The target is the HTH merR-type domain of the mercuric resistance operon regulatory protein from Shigella flexneri.

Target sequence: NLTIGVFAKAAGVNVETIRFYQRKGLLREPDKPYGSIRRYGEADVVRVKFVKSAQRLGFSLDEIAELLRL

Starting antibody Fv, numbered sequentially along each chain: VH: QVQLVQSGAEVKKPGASVKVSCKAFGYTGTYYFIHWVRQAPGQGLEWVGWIYSKGGRTNYAQKFQGRVTMTRDTSISTAYMELSRLRSDDTAVYYCARSKFFFFALGIWGQGTMVTVSS VL: DIQMTQSPSSVSASVGDRVTIACRASESVLIALNWYQQRPGKAPQLLIYAASTLQSGVPSRFSGSGSGTDFTLTINSLQPEDFATYYCQQGLGTTLTFGGGTKLEIK

Structure prediction before any mutation:
């Protein structure tokens, strides 16, 4: 149950990387929150770490998006 | 209802190579990871690596780098693991198992292939 | 490499008992932790994924808990078919590591 800043730190990326991944369809955008602040869970951190590791193995972002299609 | 069926037992001498196959039956979906996991007699499970079905990218455990090659033939829904320069401590049951990307949970397993390496 | 340590290595229990098995990671794996059951002579079967989610078809007497480095598999009201070896496995990133296993034996 993390704010986007805490989420980015836990995933080892900056917030702009999180938003980039969201725009690329690599990462879900959380459901509408009670109140105004979006919250992220540990499954989202696992997903970002997978994306980063897959990129290091040579998967393109398009390939990763296809693999992860929600 | 995916079922993974592996090739039969192998007996090899030290220094040889072995190639084990893993054929998928039933609905296979579009793309998935095939993992290889081995288990020496009386021992625990040891991950060898995976191959991704689209494009054939691989990732091997560091212990097996340089001795293992994983391939696949998508036209017959079959993955292969070849282990070279065999030693007696490579004697094990070799399992293939399938996962999707998330958590790498191995939900579907083959029956195992016994590989015995003895002089 | 993330190392997974299971304890105990073996446990003796009776039908009807509650059993807990621990799994510890050398560094955080978040919730990327899965549990397997292996009966003698059989391939492993997935029991629990994402630390606490039961795989389809797994009896509700099995439960998983934990996150980060410390995880627990619990079997409530042990049944005769539960005597097997249990493994944890981390799946963070693109690599996998199994724990050493816990053999559950009938007392």
């Amino acid at each position: 149950n993390l704010t986007i800043g805490v989420f980015a730190k836990a995933a080892g990326v900056n917030v702009e990387t999180i938003r980039f991944y969201q725009r690329k369809g690599l990462l879900r955008e959380p459901d509408k929150p009670y109140g105004s602040i979006r919250r992220y869970g540990e499954a989202d951190v696992v997903r970002v770490k997978f994306v980063k590791s897959a990129q290091r193995l040579g998967f393109s972002l398009d390939e990763i998006a296809e693999l992860l299609r929600l | 209802q995916v079922q993974l069926v592996q090739s039969g037992a192998e007996v090899k001498k030290p220094g040889a190579s072995v190639k084990v196959s893993c054929k998928a039956f039933g609905y296979t979906g579009t793309y998935y990871f095939i993992h290889w996991v081995r288990q020496a007699p009386g021992q625990g499970l040891e991950w060898v690596g995976w191959i991704y079905s689209k494009g054939g990218r691989t990732n091997y455990a560091q212990k097996f780098q340089g001795r293992v090659t994983m391939t696949r033939d998508t036209s017959i829904s079959t993955a292969y693991m070849e282990l070279s320069r065999l030693r007696s401590d490579d004697t094990a049951v070799y399992y293939c198992a399938r996962s999707k990307f998330f958590f790498f949970a191995l939900g579907i397993w083959g029956q195992g292939t016994m590989v015995t390496v003895s002089s | 490499d993330i190392q997974m340590t299971q304890s105990p290595s073996s446990v003796s229990a009776s039908v009807g008992d509650r059993v807990t098995i621990a799994c510890r990671a050398s560094e955080s794996v978040l919730i990327a932790l899965n549990w397997y059951q292996q009966r003698p002579g059989k391939a492993p079967q997935l029991l629990i994924y994402a630390a606490s989610t039961l795989q389809s078809g797994v009896p509700s007497r099995f439960s998983g808990s934990g996150s980060g480095t410390d995880f627990t598999l619990t079997i409530n009201s042990l049944q005769p078919e539960d005597f097997a070896t249990y493994y944890c496995q981390q799946g963070l990133g693109t690599t996998l590591t199994f724990g050493g296993g816990t053999k559950l034996e009938i007392k």

All the structures and outcomes that follow are computed predictions, and none comes from an experiment.

What happens if we change heavy-chain Arg57 to Trp and light-chain Thr94 to Asp? The modelled interface deteriorates, so the starting design remains our reference. Arg57 has a salt bridge with target Glu63 and a hydrogen bond to the backbone of target Gly58, whereas Trp keeps only the contact with target Phe59. Asp94 pairs with target Arg56 but gives up threonine's contacts with target Phe50 and Leu57. Either substitution could be responsible.

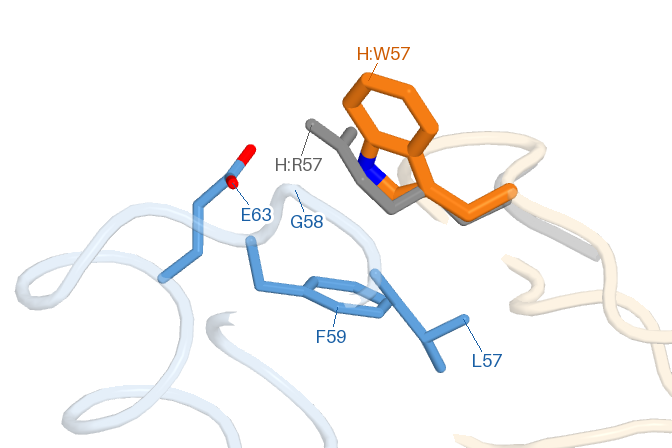
Heavy-chain Arg57 to Trp, with the old side chain in gray, the new one in orange, and target Leu57, Gly58, Phe59 and Glu63 in blue. In every panel, a dashed line is a polar contact in that particular model; the discussion ignores those that don't recur across predictions.

How does light-chain Gly93 to Tyr fare? Computed binding is about the same, and the reference stands. Glycine only grazes the target, while tyrosine rests against target Lys49. Other contacts come and go, with light-chain Thr94 losing target Phe50, so gains and losses may cancel.

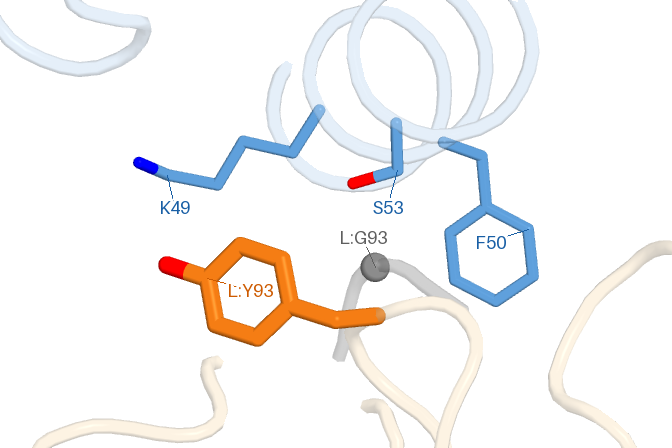
Light-chain Gly93 to Tyr, beside target Lys49, Phe50 and Ser53.

And light-chain Gly93 to His? The calculation is again indifferent, and glycine stays. Histidine merely brushes target Phe50 and Ser53, apparently adding little to the interface.

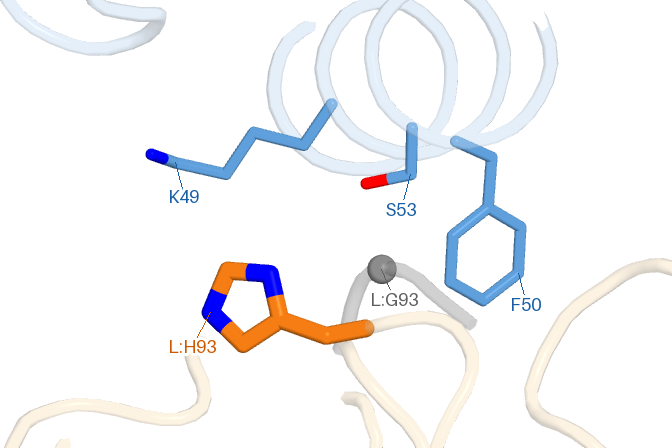
Light-chain Gly93 to His, with target Lys49, Phe50 and Ser53.

What would you expect from light-chain Leu30 to Tyr? This substitution is predicted to strengthen binding, and the mutant becomes the reference. Leucine lies against target Val45, Val46 and Lys49. Tyrosine stays on that helix, reaches target Glu42, and forms a hydrogen bond to the backbone of target Ala10. A ring tipped with a hydroxyl probably suits this spot because it offers both nonpolar surface and a polar anchor.

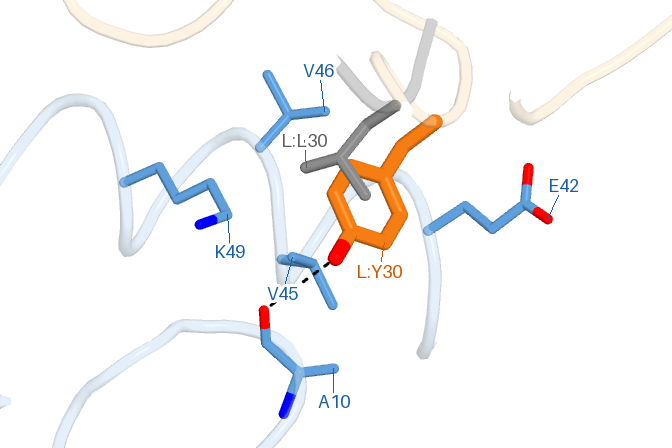
Light-chain Leu30 to Tyr, among target Ala10, Glu42, Val45, Val46 and Lys49.

What about heavy-chain Phe101 to Gly, in CDR-H3? Computed binding goes up, and we carry the glycine forward. Although Phe101 touches target Phe50, Leu67 and Leu68 in the starting design, it has no persistent contact in the reference carrying Tyr30. Glycine just skims target Leu67, which heavy-chain Tyr31 now contacts. These small changes hardly explain the gain, though shedding a poorly seated ring may let the loop settle.

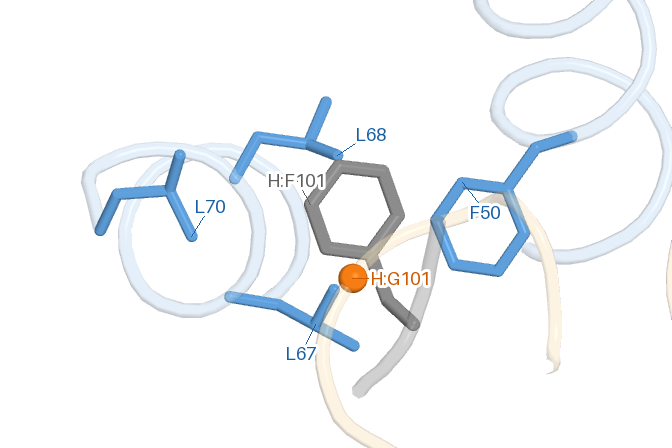
Heavy-chain Phe101 to Gly, near target Phe50, Leu67, Leu68 and Leu70.

Where does pairing heavy-chain Gly29 to Phe with heavy-chain Phe102 to Pro take us? The modelled interface improves, and both substitutions join the reference. Position 29 has no lasting contact before or after, and proline meets the same target residues as phenylalanine: Val46, Arg47, Phe50 and Leu68. Elsewhere, heavy-chain Lys100 gains a hydrogen bond to the backbone of target Glu66 and heavy-chain Phe33 reaches target Phe59, while heavy-chain Lys54 loses its salt bridge. Proline may hold the loop in a useful shape, but we cannot divide the credit between the two changes.

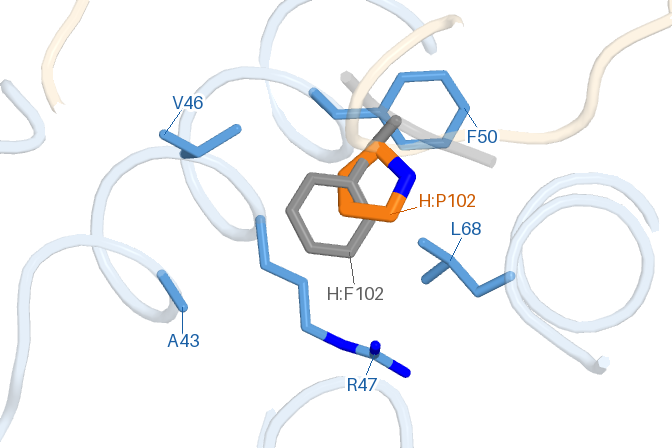
Heavy-chain Phe102 to Pro, with target Ala43, Val46, Arg47, Phe50 and Leu68.

How does the complex respond to light-chain Ile31 to Tyr? Computed binding goes down sharply, so we keep isoleucine. Both side chains touch target Glu42 and Ala43, and tyrosine adds target Val46. Across the interface, however, heavy-chain Phe33 loses target Phe50 and heavy-chain Tyr52 loses target Glu63. The larger ring may shift the whole antibody, at a cost that its new contacts do not repay.

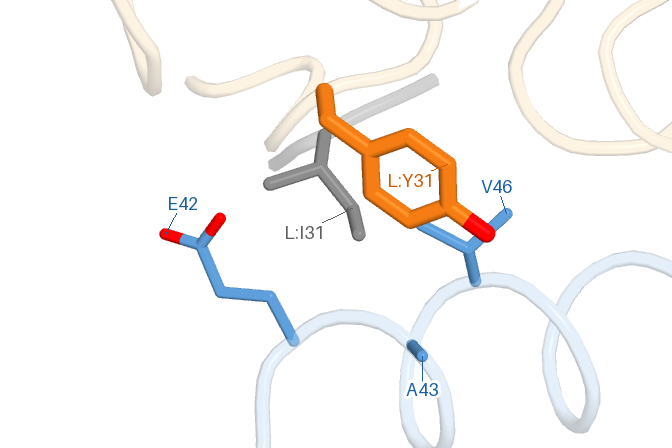
Light-chain Ile31 to Tyr, beside target Glu42, Ala43 and Val46.

What follows from heavy-chain Tyr31 to His together with heavy-chain Gly101 to Tyr? The pair is predicted to destabilize the complex and is set aside. In the reference, Gly101 now makes a backbone-to-backbone hydrogen bond with target Leu67. Tyrosine replaces this with packing against target Leu67 and Leu68, and neighboring heavy-chain Lys100 loses its bond to the backbone of target Glu66. Position 31 moves from target Glu66 to Leu70. Bulk at 101 plausibly prevents a close backbone approach, although histidine may share the blame.

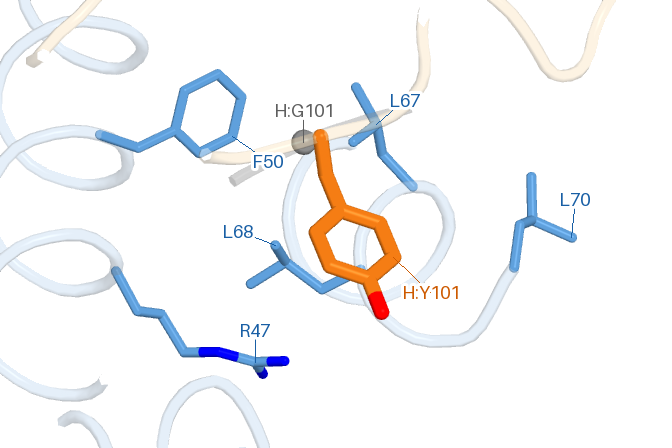
Heavy-chain Gly101 to Tyr, with target Arg47, Phe50, Leu67, Leu68 and Leu70.

What does light-chain Gly93 to Tyr do in the present reference? Predicted binding holds level, and the substitution is left out. Tyrosine leans on target Lys49 and hydrogen-bonds to it, but light-chain Tyr30 loses its bond to target Ala10. One polar contact seems to be traded for another.

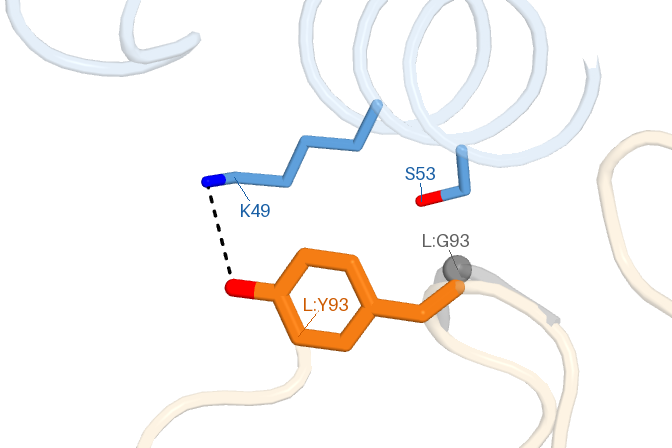
Light-chain Gly93 to Tyr, next to target Lys49 and Ser53.

What if we combine heavy-chain Tyr31 to Lys with light-chain Tyr30 to Leu? The calculation has no clear preference, so the reference is unchanged. Leucine gives up target Glu42 and the hydrogen bond to target Ala10. Meanwhile, lysine adds a salt bridge with target Glu66, and light-chain Ser67 bonds to target Glu42. Since Tyr30 was favored over leucine on its own, these new contacts may be compensating for its removal.

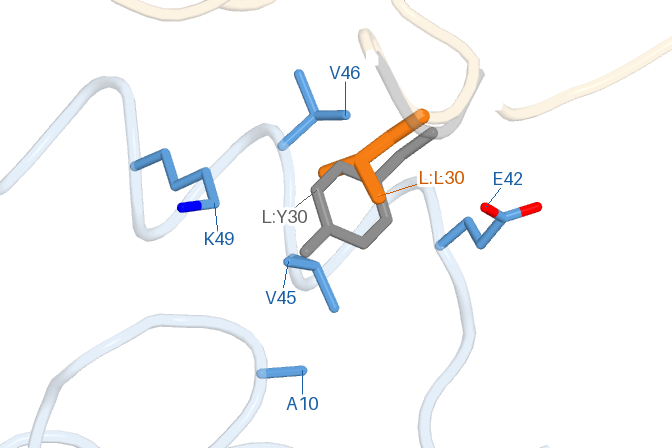
Light-chain Tyr30 to Leu, among target Ala10, Glu42, Val45, Val46 and Lys49.

How would you judge heavy-chain Arg57 to Leu? Computed binding hardly moves, and arginine is retained. Here arginine hydrogen-bonds to the backbones of target Leu57 and Gly58, but no longer pairs with target Glu63. Leucine loses those bonds and keeps the contact with target Phe59. Perhaps the bonds are worth little because water can satisfy the same groups.

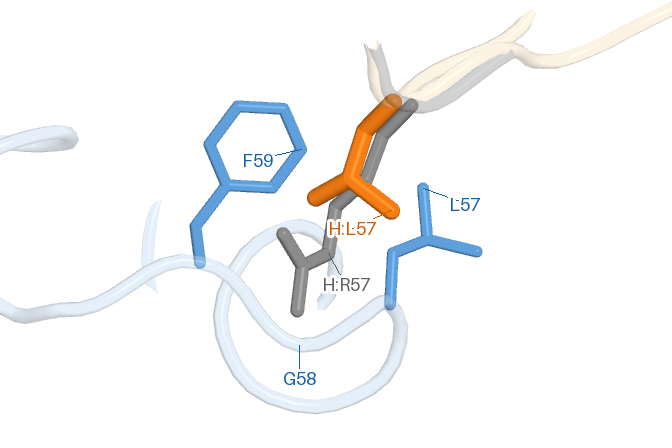
Heavy-chain Arg57 to Leu, beside target Leu57, Gly58 and Phe59.

What comes of light-chain Thr94 to Asn? The modelled interface is about as good as before, and threonine stays. Both small polar side chains sit against target Ser53 and Leu57, which probably makes them interchangeable here.

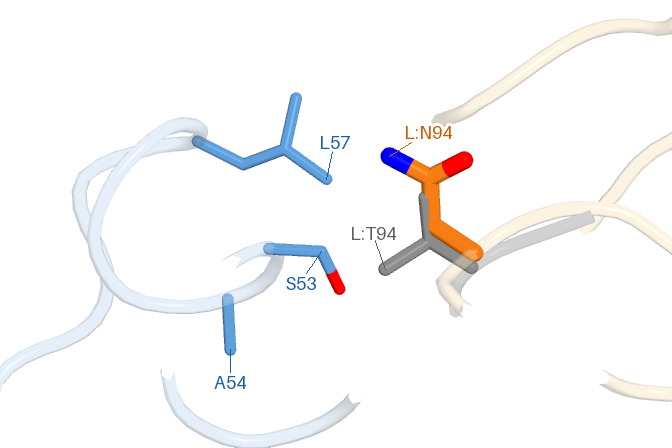
Light-chain Thr94 to Asn, with target Ser53, Ala54 and Leu57.

Which way does heavy-chain Lys100 to Trp go? It is predicted to weaken binding, so lysine remains. Lysine forms a salt bridge with target Glu66 and hydrogen bonds to the backbones of target Glu66 and Arg69. Tryptophan touches only target Leu70, and the bond between heavy-chain Gly101 and target Leu67 disappears too. A carboxylate and the carbonyls at a helix end likely suit a flexible, positive side chain better than a bulky neutral ring.

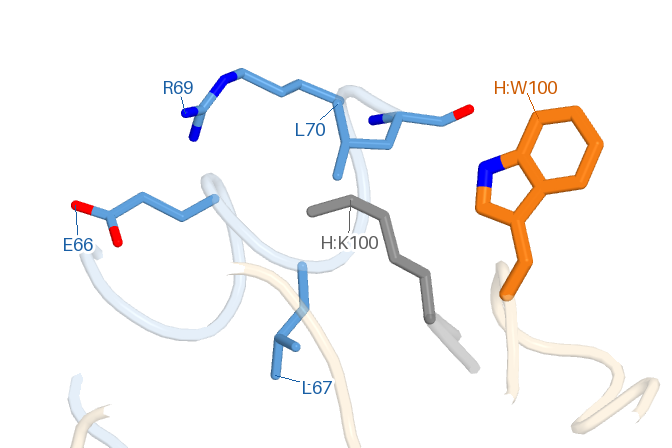
Heavy-chain Lys100 to Trp, near target Glu66, Leu67, Arg69 and Leu70.

What is the effect of light-chain Gly93 to Ala? Predicted binding is essentially unchanged, and we stay with glycine. Alanine finds no steady partner, and light-chain Thr94 slips off target Ser53 at no evident cost. Like the larger residues tried here, it suggests that position 93 contributes little.

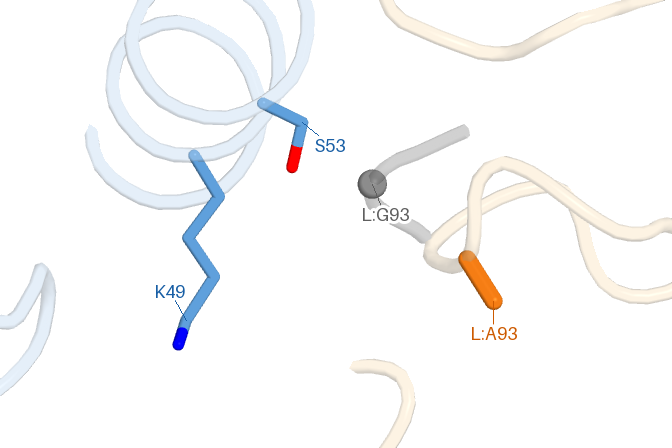
Light-chain Gly93 to Ala, beside target Lys49 and Ser53.

How do heavy-chain Phe33 to Ser and light-chain Ala32 to Arg fare together? This mutant is strongly disfavored by the calculation, and neither change is kept. Phe33 nestles against target Phe50, Phe59 and Leu67, whereas serine scarcely reaches the last of these. Arg32 touches target Val46 just as alanine does, but brings bulk and charge to a nonpolar contact. Lost hydrophobic packing and crowding are both plausible causes, and this mutant cannot separate them.

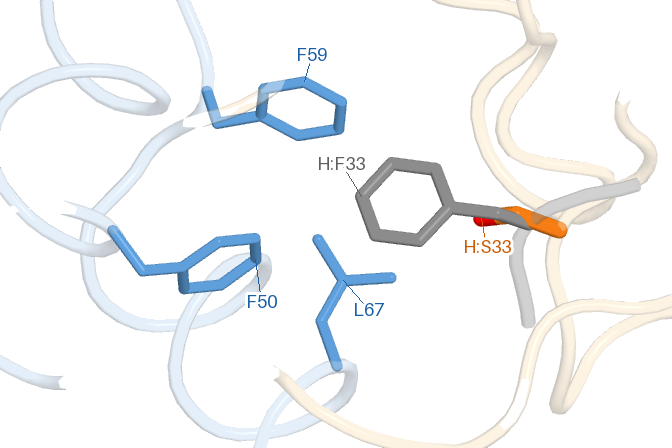
Heavy-chain Phe33 to Ser, with target Phe50, Phe59 and Leu67.

The best design overall carries light-chain Leu30 to Tyr and heavy-chain Gly29 to Phe, Phe101 to Gly and Phe102 to Pro. Its computed binding is far better than that of the starting design, and its interface is predicted with confidence.

Final sequence: VH: QVQLVQSGAEVKKPGASVKVSCKAFGYTFTYYFIHWVRQAPGQGLEWVGWIYSKGGRTNYAQKFQGRVTMTRDTSISTAYMELSRLRSDDTAVYYCARSKGPFFALGIWGQGTMVTVSS VL: DIQMTQSPSSVSASVGDRVTIACRASESVYIALNWYQQRPGKAPQLLIYAASTLQSGVPSRFSGSGSGTDFTLTINSLQPEDFATYYCQQGLGTTLTFGGGTKLEIK

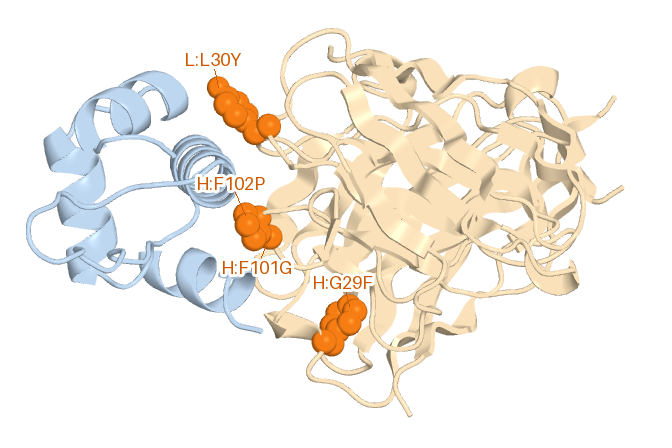
The whole final complex, with the target in pale blue, the antibody in pale orange, and the side chains that differ from the start as orange spheres.

So what does this target want from a binder? The predictions favor aromatic cover for target Phe50, Leu57, Phe59 and Leu67, supplied by heavy-chain Phe33, Trp50, Tyr52 and Phe104. Along target Glu66 to Arg69, they favor a positive lysine at heavy-chain 100 and a glycine at 101 that lets the backbones meet. Heavy-chain Pro102 fits beside them, though its benefit is seen only together with heavy-chain Phe29. On the target helix from Glu42 to Lys49, they favor light-chain Tyr30, whose hydroxyl can reach target Ala10, alongside nonpolar light-chain Ile31, Ala32 and Leu92.

There is room for variety at light-chain 93, and for Asn at light-chain 94 or Leu at heavy-chain 57. The predictions argue against large rings at light-chain 31 and heavy-chain 100. With less certainty, because these changes come in pairs, they also discourage Ser33, Trp57 and Tyr101 in the heavy chain, and Arg32 and Asp94 in the light chain.